# Tuning a nanobody against a thiamine-binding domain protein

The target was a thiamine-binding protein domain-containing protein from the TACK group of archaea.

Target sequence: MAKMVVSLSVTPLGTGSTHLSSYVRAATEVLRELGVKYRTAAGFTDIELDDYATLAEILKRIEARLEAMGVKRLDYIIKIDRRMDQELTIEGKIAKVER

Starting nanobody: EVQLVESGGGVVQPGGSLRLSCAASGSTSSIVIMYWYRQAAGIERELIATINKMGYESYVDSVKGRFTISRDNSENTMYLQMNSLRAEDTGLYYCAAILSIFDLENPYWGQGTLVTVSS

Predicted structure:
């Protein structure tokens, strides 16, 4: 399966806004442990993935971390950019948008 | 089965450099991610650097810019170049490897190599 770029936003609900950065850091630790290439921007993280099973593992581990931090409700936004005819990279997408 | 052996530890002055090596043997083609962990006395092991089989590297903030992980698949060896060493970098350094992202809880471990940063 050609490499795709997944944009992920995870929003804990019902926890108050004072701990948002700690939840982002916990999610980033999961990505680091899984060895995936990622780039975090305001509101979302872009991830290079080769398969959907790795995406599922990312979601499972992020959820487990946030649940351990007291989160009881999560809202995920997932955008998958996949071309069947070529590999996508985070850098390639950024370069096209920025000229 | 995979076996990991670290080397390159030693005593170094603050501001100095060391290069650690992790030699892998056994089913090395099955390794999907390799890690460096460190453990200071009385503290839990801390993941400090990760490299996957495509060569993508990541680091914790405390070592970013000072340490570089790399991997030479032809020699089945991973390295950690440590520059600008500080006293707080003192500890046992372990390499670790996993063969599946679905089994992160069961890595293979080396025995560790001691790094001491002191004047």
């Amino acid at each position: 399966m050609a490499k795709m770029v997944v944009s992920l936003s995870v929003t804990p609900l019902g926890t108050g806004s004072t701990h948002l950065s700690s939840y982002v850091r916990a999610a980033t630790e999961v990505l680091r442990e899984l060895g995936v290439k990622y780039r975090t921007a305001a509101g979302f993280t872009d991830i290079e993935l080769d398969d959907y099973a790795t995406l599922a593992e990312i979601l499972k581990r992020i959820e487990a971390r946030l649940e351990a931090m007291g989160v009881k409700r999560l809202d995920y936004i997932i955008k998958i950019d996949r071309r069947m005819d070529q590999e996508l990279t985070i850098e390639g997408k950024i370069a096209k948008v920025e000229r | 089965e995979v076996q990991l052996v670290e080397s390159g530890g030693g005593v170094v002055q603050p501001g100095g450099s060391l290069r650690l090596s992790c030699a892998a043997s056994g089913s090395t083609s099955s390794i999907v991610i390799m890690y460096w962990y460190r453990q200071a006395a009385g503290i839990e092991r801390e993941l400090i650097a990760t490299i996957n089989k495509m060569g993508y590297e990541s680091y914790v903030d405390s070592v970013k810019g000072r340490f570089t992980i790399s991997r030479d698949n032809s020699e089945n060896t991973m390295y950690l170049q440590m520059n600008s060493l500080r006293a707080e970098d003192t500890g046992l350094y372990y390499c670790a490897a996993i063969l599946s992202i679905f089994d992160l809880e069961n890595p293979y471990w080396g025995q560790g190599t001691l790094v001491t940063v002191s004047s």

The site comprised a helix ending in R32, E33 and L34, the following loop from G35 to K37, and a helical surface bearing A53, T54, E57 and R61. The nanobody met it with all three binding loops (CDR1, CDR2 and CDR3) and framework residues L47 and V60. Numbering runs sequentially along each chain, without an antibody scheme.

All structures and binding outcomes here were predicted by a model, and none was measured experimentally. In each round, a script edited the current lead, the best design up to that point.

## Round 1: Y56G

Binder Y56, in CDR2, lay against target V36 and K37. Replacing it with glycine was expected to reduce affinity sharply. The variant could not be placed reliably on the target, probably because glycine has no side chain to cover this loop.

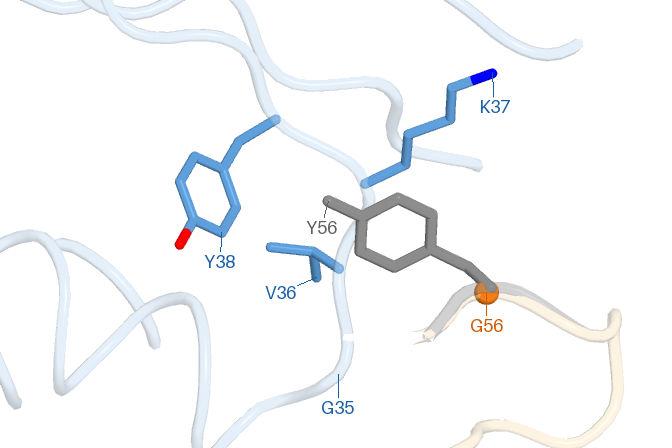
Y56G laid onto the earlier pose, with the old side chain gray, the new residue orange and target G35 to Y38 blue. The close-ups each come from a single predicted structure, whose polar contacts are dashed; the text follows the consensus of the predictions, so the two can differ.

## Round 2: F102I and L104K

In the binder's CDR3, F102 touched target A53 and E57, while L104 touched target E33, L34 and R61. With isoleucine and lysine in their places, the design scored far below the current lead. No dependable binding mode emerged. Losing the aromatic ring or bringing a positive charge near target R61 could each have contributed.

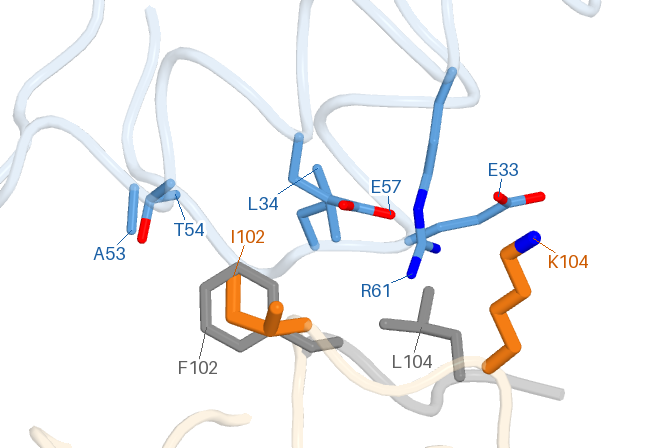
F102I and L104K with target E33, L34, A53, T54, E57 and R61.

## Round 3: S58N

Binder S58, in CDR2, only grazed target R32. The edit to asparagine was expected to enhance affinity, and it was carried forward.

N58 hydrogen-bonded to target R32 and Y38 and packed against both. Elsewhere, binder I101 reached target L34, while the backbone of binder Y59 lost its hydrogen bond to target R32. The longer amide side chain probably filled a gap that serine left open.

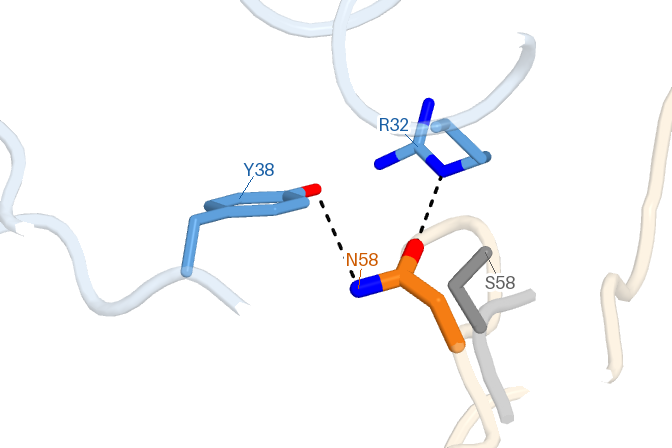
S58N with target R32 and Y38.

## Round 4: N58Y

Tyrosine next replaced binder N58, which bridged target R32 and Y38. This variant scored far below the current lead, so asparagine stayed. Its placement on the target was uncertain, and the ring may have been too bulky to reproduce the amide's bonding geometry.

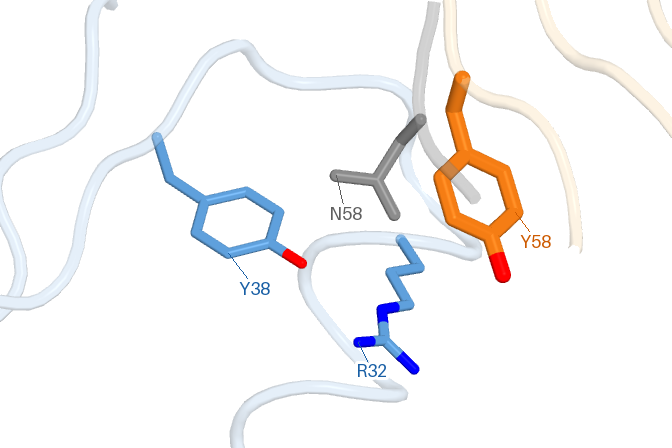
N58Y beside target R32 and Y38.

## Round 5: I33L and L104H

Binder I33, a CDR1 residue resting on target L34 and G35, became leucine. Binder L104, against target E33, L34 and R61, became histidine. Together the edits were expected to reduce affinity greatly. No convincing complex was predicted, leaving it unclear whether leucine's different branching, histidine's polarity or both were responsible.

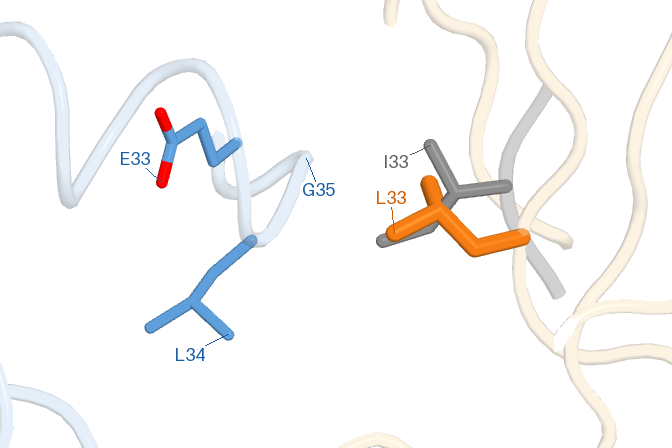
I33L with target E33, L34 and G35.

## Round 6: I33V and M54D

This round shortened binder I33, on target L34 and G35, to valine. It also put aspartate in place of CDR2 residue M54, which scarcely reached target M1. The pair scored above the current lead and was kept.

V33 touched only target G35. D54 formed a salt bridge with target K3, although it also approached the like charge of target D50. The new charge pair was a plausible source of the gain, but neither edit was tested alone.

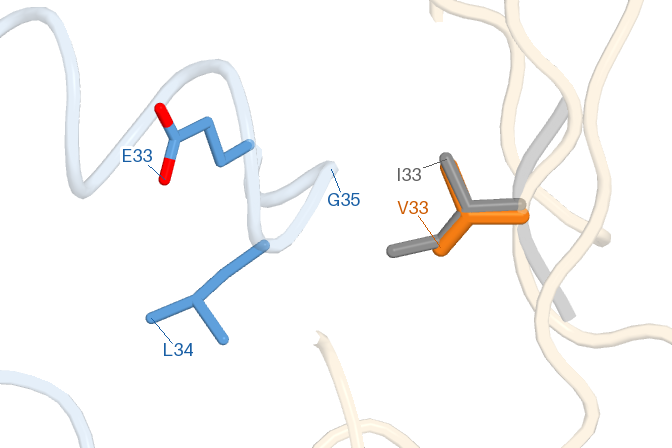
I33V with target E33, L34 and G35.

## Round 7: Y56W and P107K

Binder Y56, covering target V36 and K37, became tryptophan, and CDR3 residue P107, which had no lasting target contact, became lysine. The combination was expected to enhance affinity, and both edits joined the current lead.

W56 spread across target G35, V36, K37 and Y38, while K107 lay against target E33 and formed a salt bridge with it. Broader aromatic coverage and a complementary charge could both have helped, in unknown proportions.

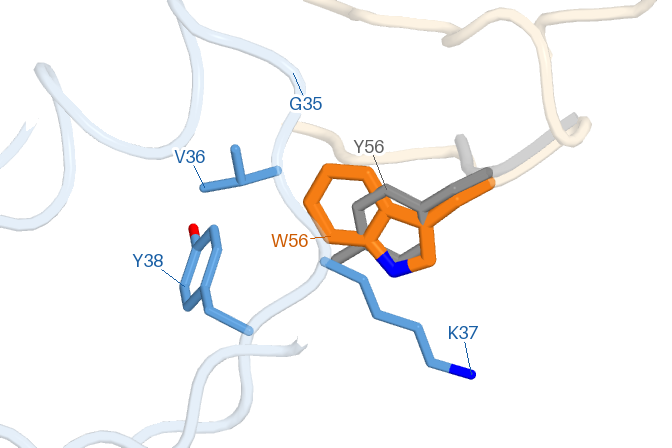
Y56W with target G35, V36, K37 and Y38.

## Round 8: N58S and L104P

Binder N58, bonded to target R32 and Y38, returned to serine, and proline replaced binder L104 against target E33, L34 and R61. The result scored below the current lead.

S58 kept both hydrogen bonds but no longer packed against target Y38, and P104 did not reach target E33. Binder W56 lost most of its coverage, although binder F102 gained target T54. Looser packing seemed the likeliest cause.

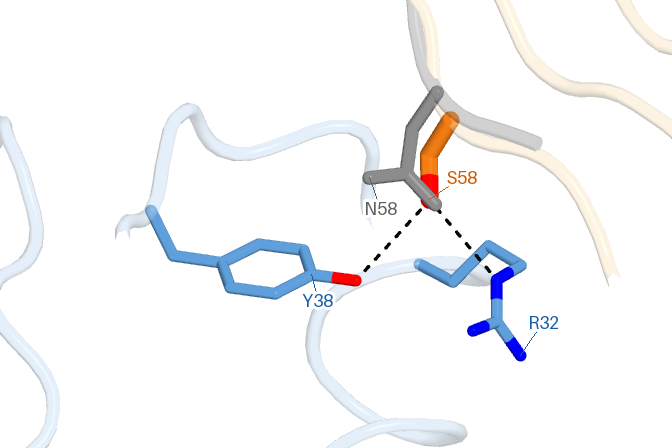
N58S with target R32 and Y38.

## Round 9: Y35R and L104D

CDR1 residue Y35 packed against target E33 and hydrogen-bonded to its backbone. It became arginine, while binder L104, on target E33, L34 and R61, became aspartate. These edits were expected to reduce affinity substantially.

R35 preserved tyrosine's contacts, and D104 traded leucine's packing for a salt bridge with target R61. However, the bridges from binder E105 to target R61 and from binder K107 to target E33 disappeared. The new charges may have competed with existing ones for the same partners.

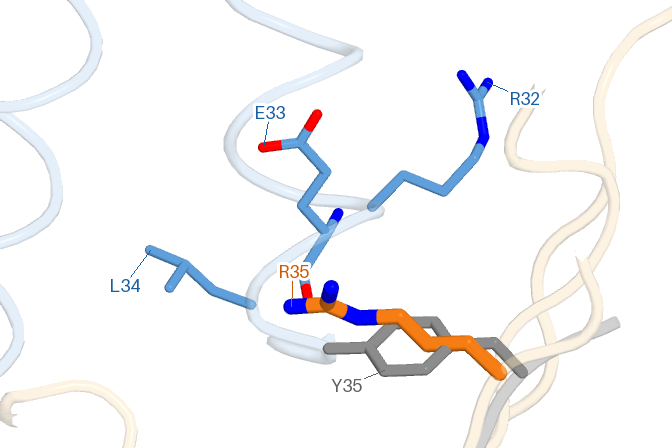
Y35R with target R32, E33 and L34.

## Round 10: Y35L and F102N

Leucine replaced binder Y35, the partner of target E33, and asparagine replaced binder F102 on target A53 and E57. The design scored far below the current lead and had no reliable predicted placement. Leucine's side chain cannot hydrogen-bond, and asparagine offers little nonpolar surface, so either edit could have removed an anchor.

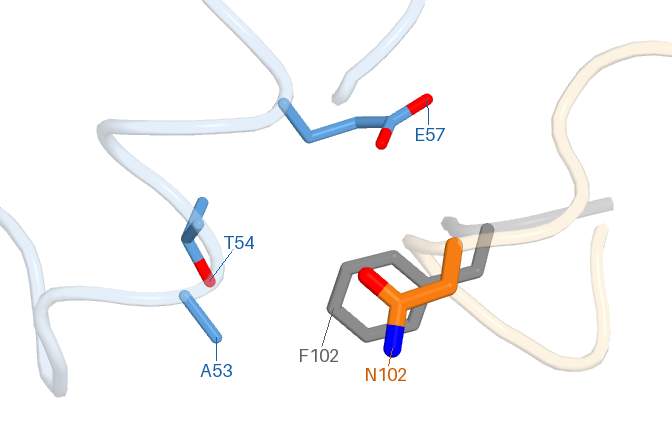
F102N with target A53, T54 and E57.

## Round 11: N58Y and I101K

Binder N58, spanning target R32 and Y38, again became tyrosine, while CDR3 residue I101, on target T54, became lysine. The pair was expected to reduce affinity.

Y58 engaged only target R32, and K101 shifted to target L34. Framework residues L47 and V60 lost their contacts with target E33 and R32, respectively. A poorly fitting tyrosine would agree with round 4, though the contacts did not explain why this penalty was milder.

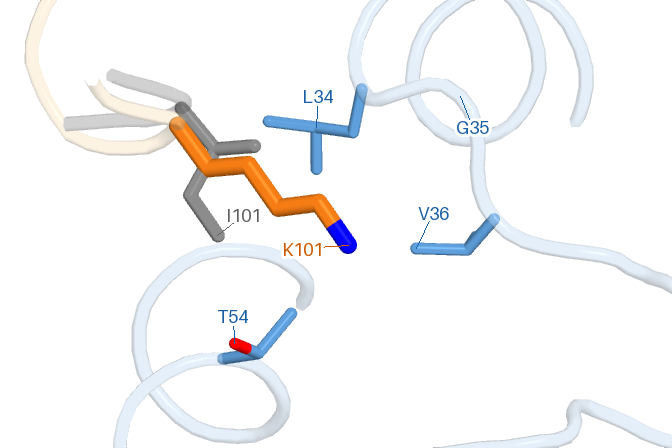
I101K with target L34, G35, V36 and T54.

## Round 12: Y35F and D54N

Phenylalanine replaced binder Y35, which bonded to the backbone of target E33, and asparagine replaced binder D54, which paired with target K3. The variant scored below the current lead.

F35 still packed against target E33 but lacked the hydrogen bond, and N54 merely brushed target M1. Binder K107 also let go of target E33. Since both edits roughly preserved size, the lost polar interactions probably mattered.

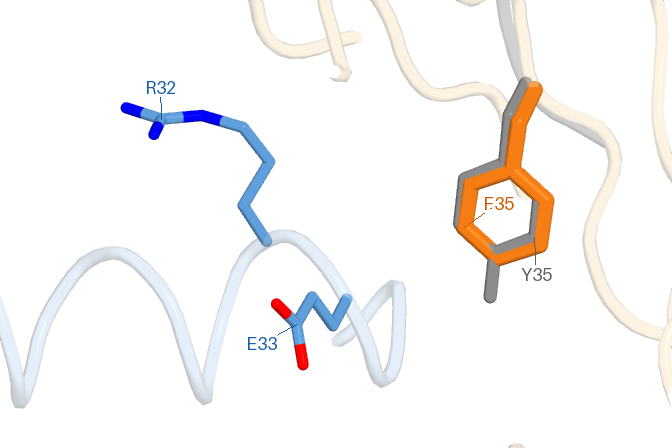
Y35F with target R32 and E33.

## Round 13: T50Y and D54Q

CDR2 residue T50 touched target R32 and hydrogen-bonded to its backbone. It became tyrosine, and binder D54, the partner of target K3, became glutamine. A large reduction in affinity was expected.

Y50 touched target R32 and G35 but bonded to the backbone of target V36 instead, and Q54 made no salt bridge. Binder N52 and W56 stopped packing against target G35. Crowding by the ring, the missing charge or both may have been responsible.

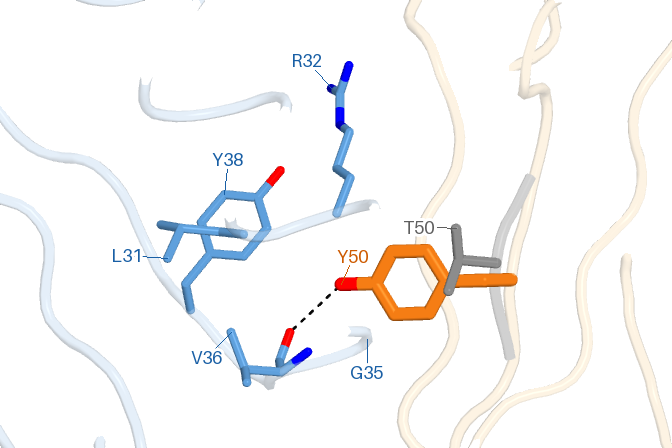
T50Y with target L31, R32, G35, V36 and Y38.

## Round 14: W56L and L104D

Binder W56, stretched over target G35 to Y38, became leucine, and binder L104, on target E33, L34 and R61, became aspartate. This combination scored far below the current lead.

L56 covered only target V36 and K37, and neighbouring binder N58 lost both hydrogen bonds. D104 touched only target R61, forming a salt bridge that apparently could not offset these losses.

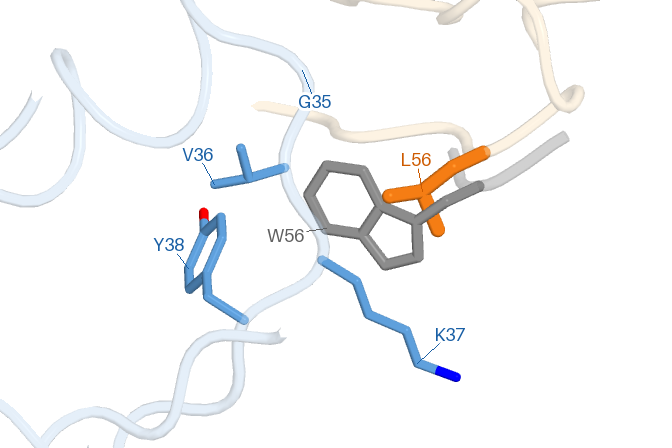
W56L with target G35, V36, K37 and Y38.

## Round 15: V33P and L104W

Proline replaced binder V33 on target G35, and tryptophan replaced binder L104 on target E33, L34 and R61. The edits were expected to reduce affinity markedly.

P33 made only glancing contact, while W104 lay against target L34 and E57. Binder I101 lost target T54, and binder F102 lost target E57, suggesting that the large ring displaced its neighbours. Proline may also have strained CDR1.

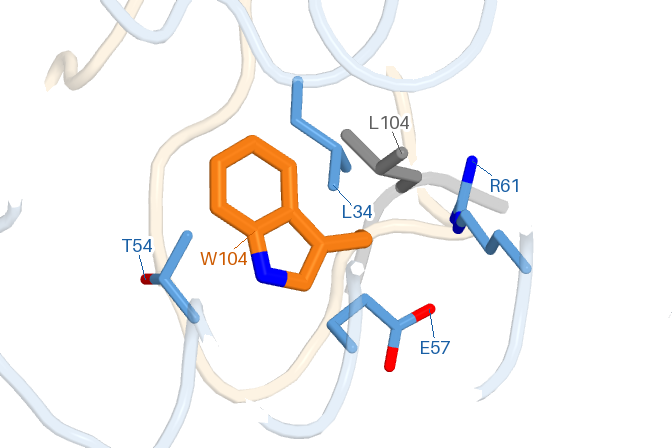
L104W with target L34, T54, E57 and R61, the old binder laid onto the new pose.

## Round 16: N52Y and I101G

CDR2 residue N52 touched target G35 and hydrogen-bonded to its backbone. It became tyrosine, while binder I101, on target T54, became glycine. The design scored below the current lead.

The nanobody docked differently, with Y52 bonding to target E33 and also touching target R61, A64 and R65. Binder G101 and target A68 shared a backbone hydrogen bond. Removing the original contacts may have allowed this less favorable arrangement.

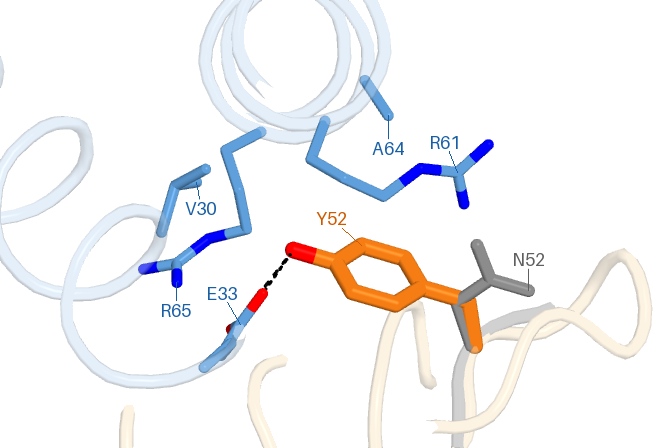
N52Y with target V30, E33, R61, A64 and R65, the old binder laid onto the new pose.

## The best design and what the target favors

The design from round 7 ranked highest, carrying I33V, M54D, Y56W, S58N and P107K. It scored far above the starting nanobody, and its interface was predicted with confidence.

Final sequence: EVQLVESGGGVVQPGGSLRLSCAASGSTSSIVVMYWYRQAAGIERELIATINKDGWENYVDSVKGRFTISRDNSENTMYLQMNSLRAEDTGLYYCAAILSIFDLENKYWGQGTLVTVSS

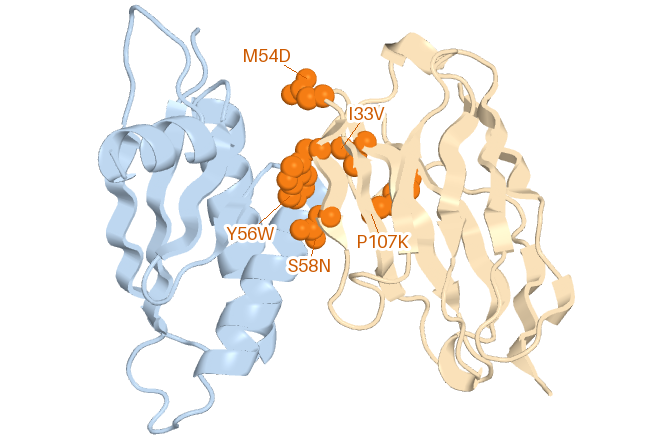
The whole final complex, with the target pale blue, the binder pale orange and side chains that differ from the start as orange spheres.

The predictions favored a binder that wrapped the target from R32 to Y38. Binder Y35, T50 and N52 hydrogen-bonded to the exposed backbone of target E33, R32 and G35, respectively, with the small V33 alongside. A broad aromatic side chain suited binder position 56, and a compact amide at 58 engaged both target R32 and Y38.

On the adjoining helical surface, they favored nonpolar packing by binder I101, F102 and L104. Complementary charges completed the interface: binder D54 with target K3, binder E105 with target R61, and binder K107 with target E33.

The clearest choices to avoid were glycine at binder position 56 and tyrosine at 58, each tested alone. Paired edits argued more tentatively against replacing binder Y35, I101, F102 or L104, neutralizing D54, or putting bulky rings at 50 and 52. Overall, the predictions favored new salt bridges that left the existing packing and hydrogen bonds largely intact.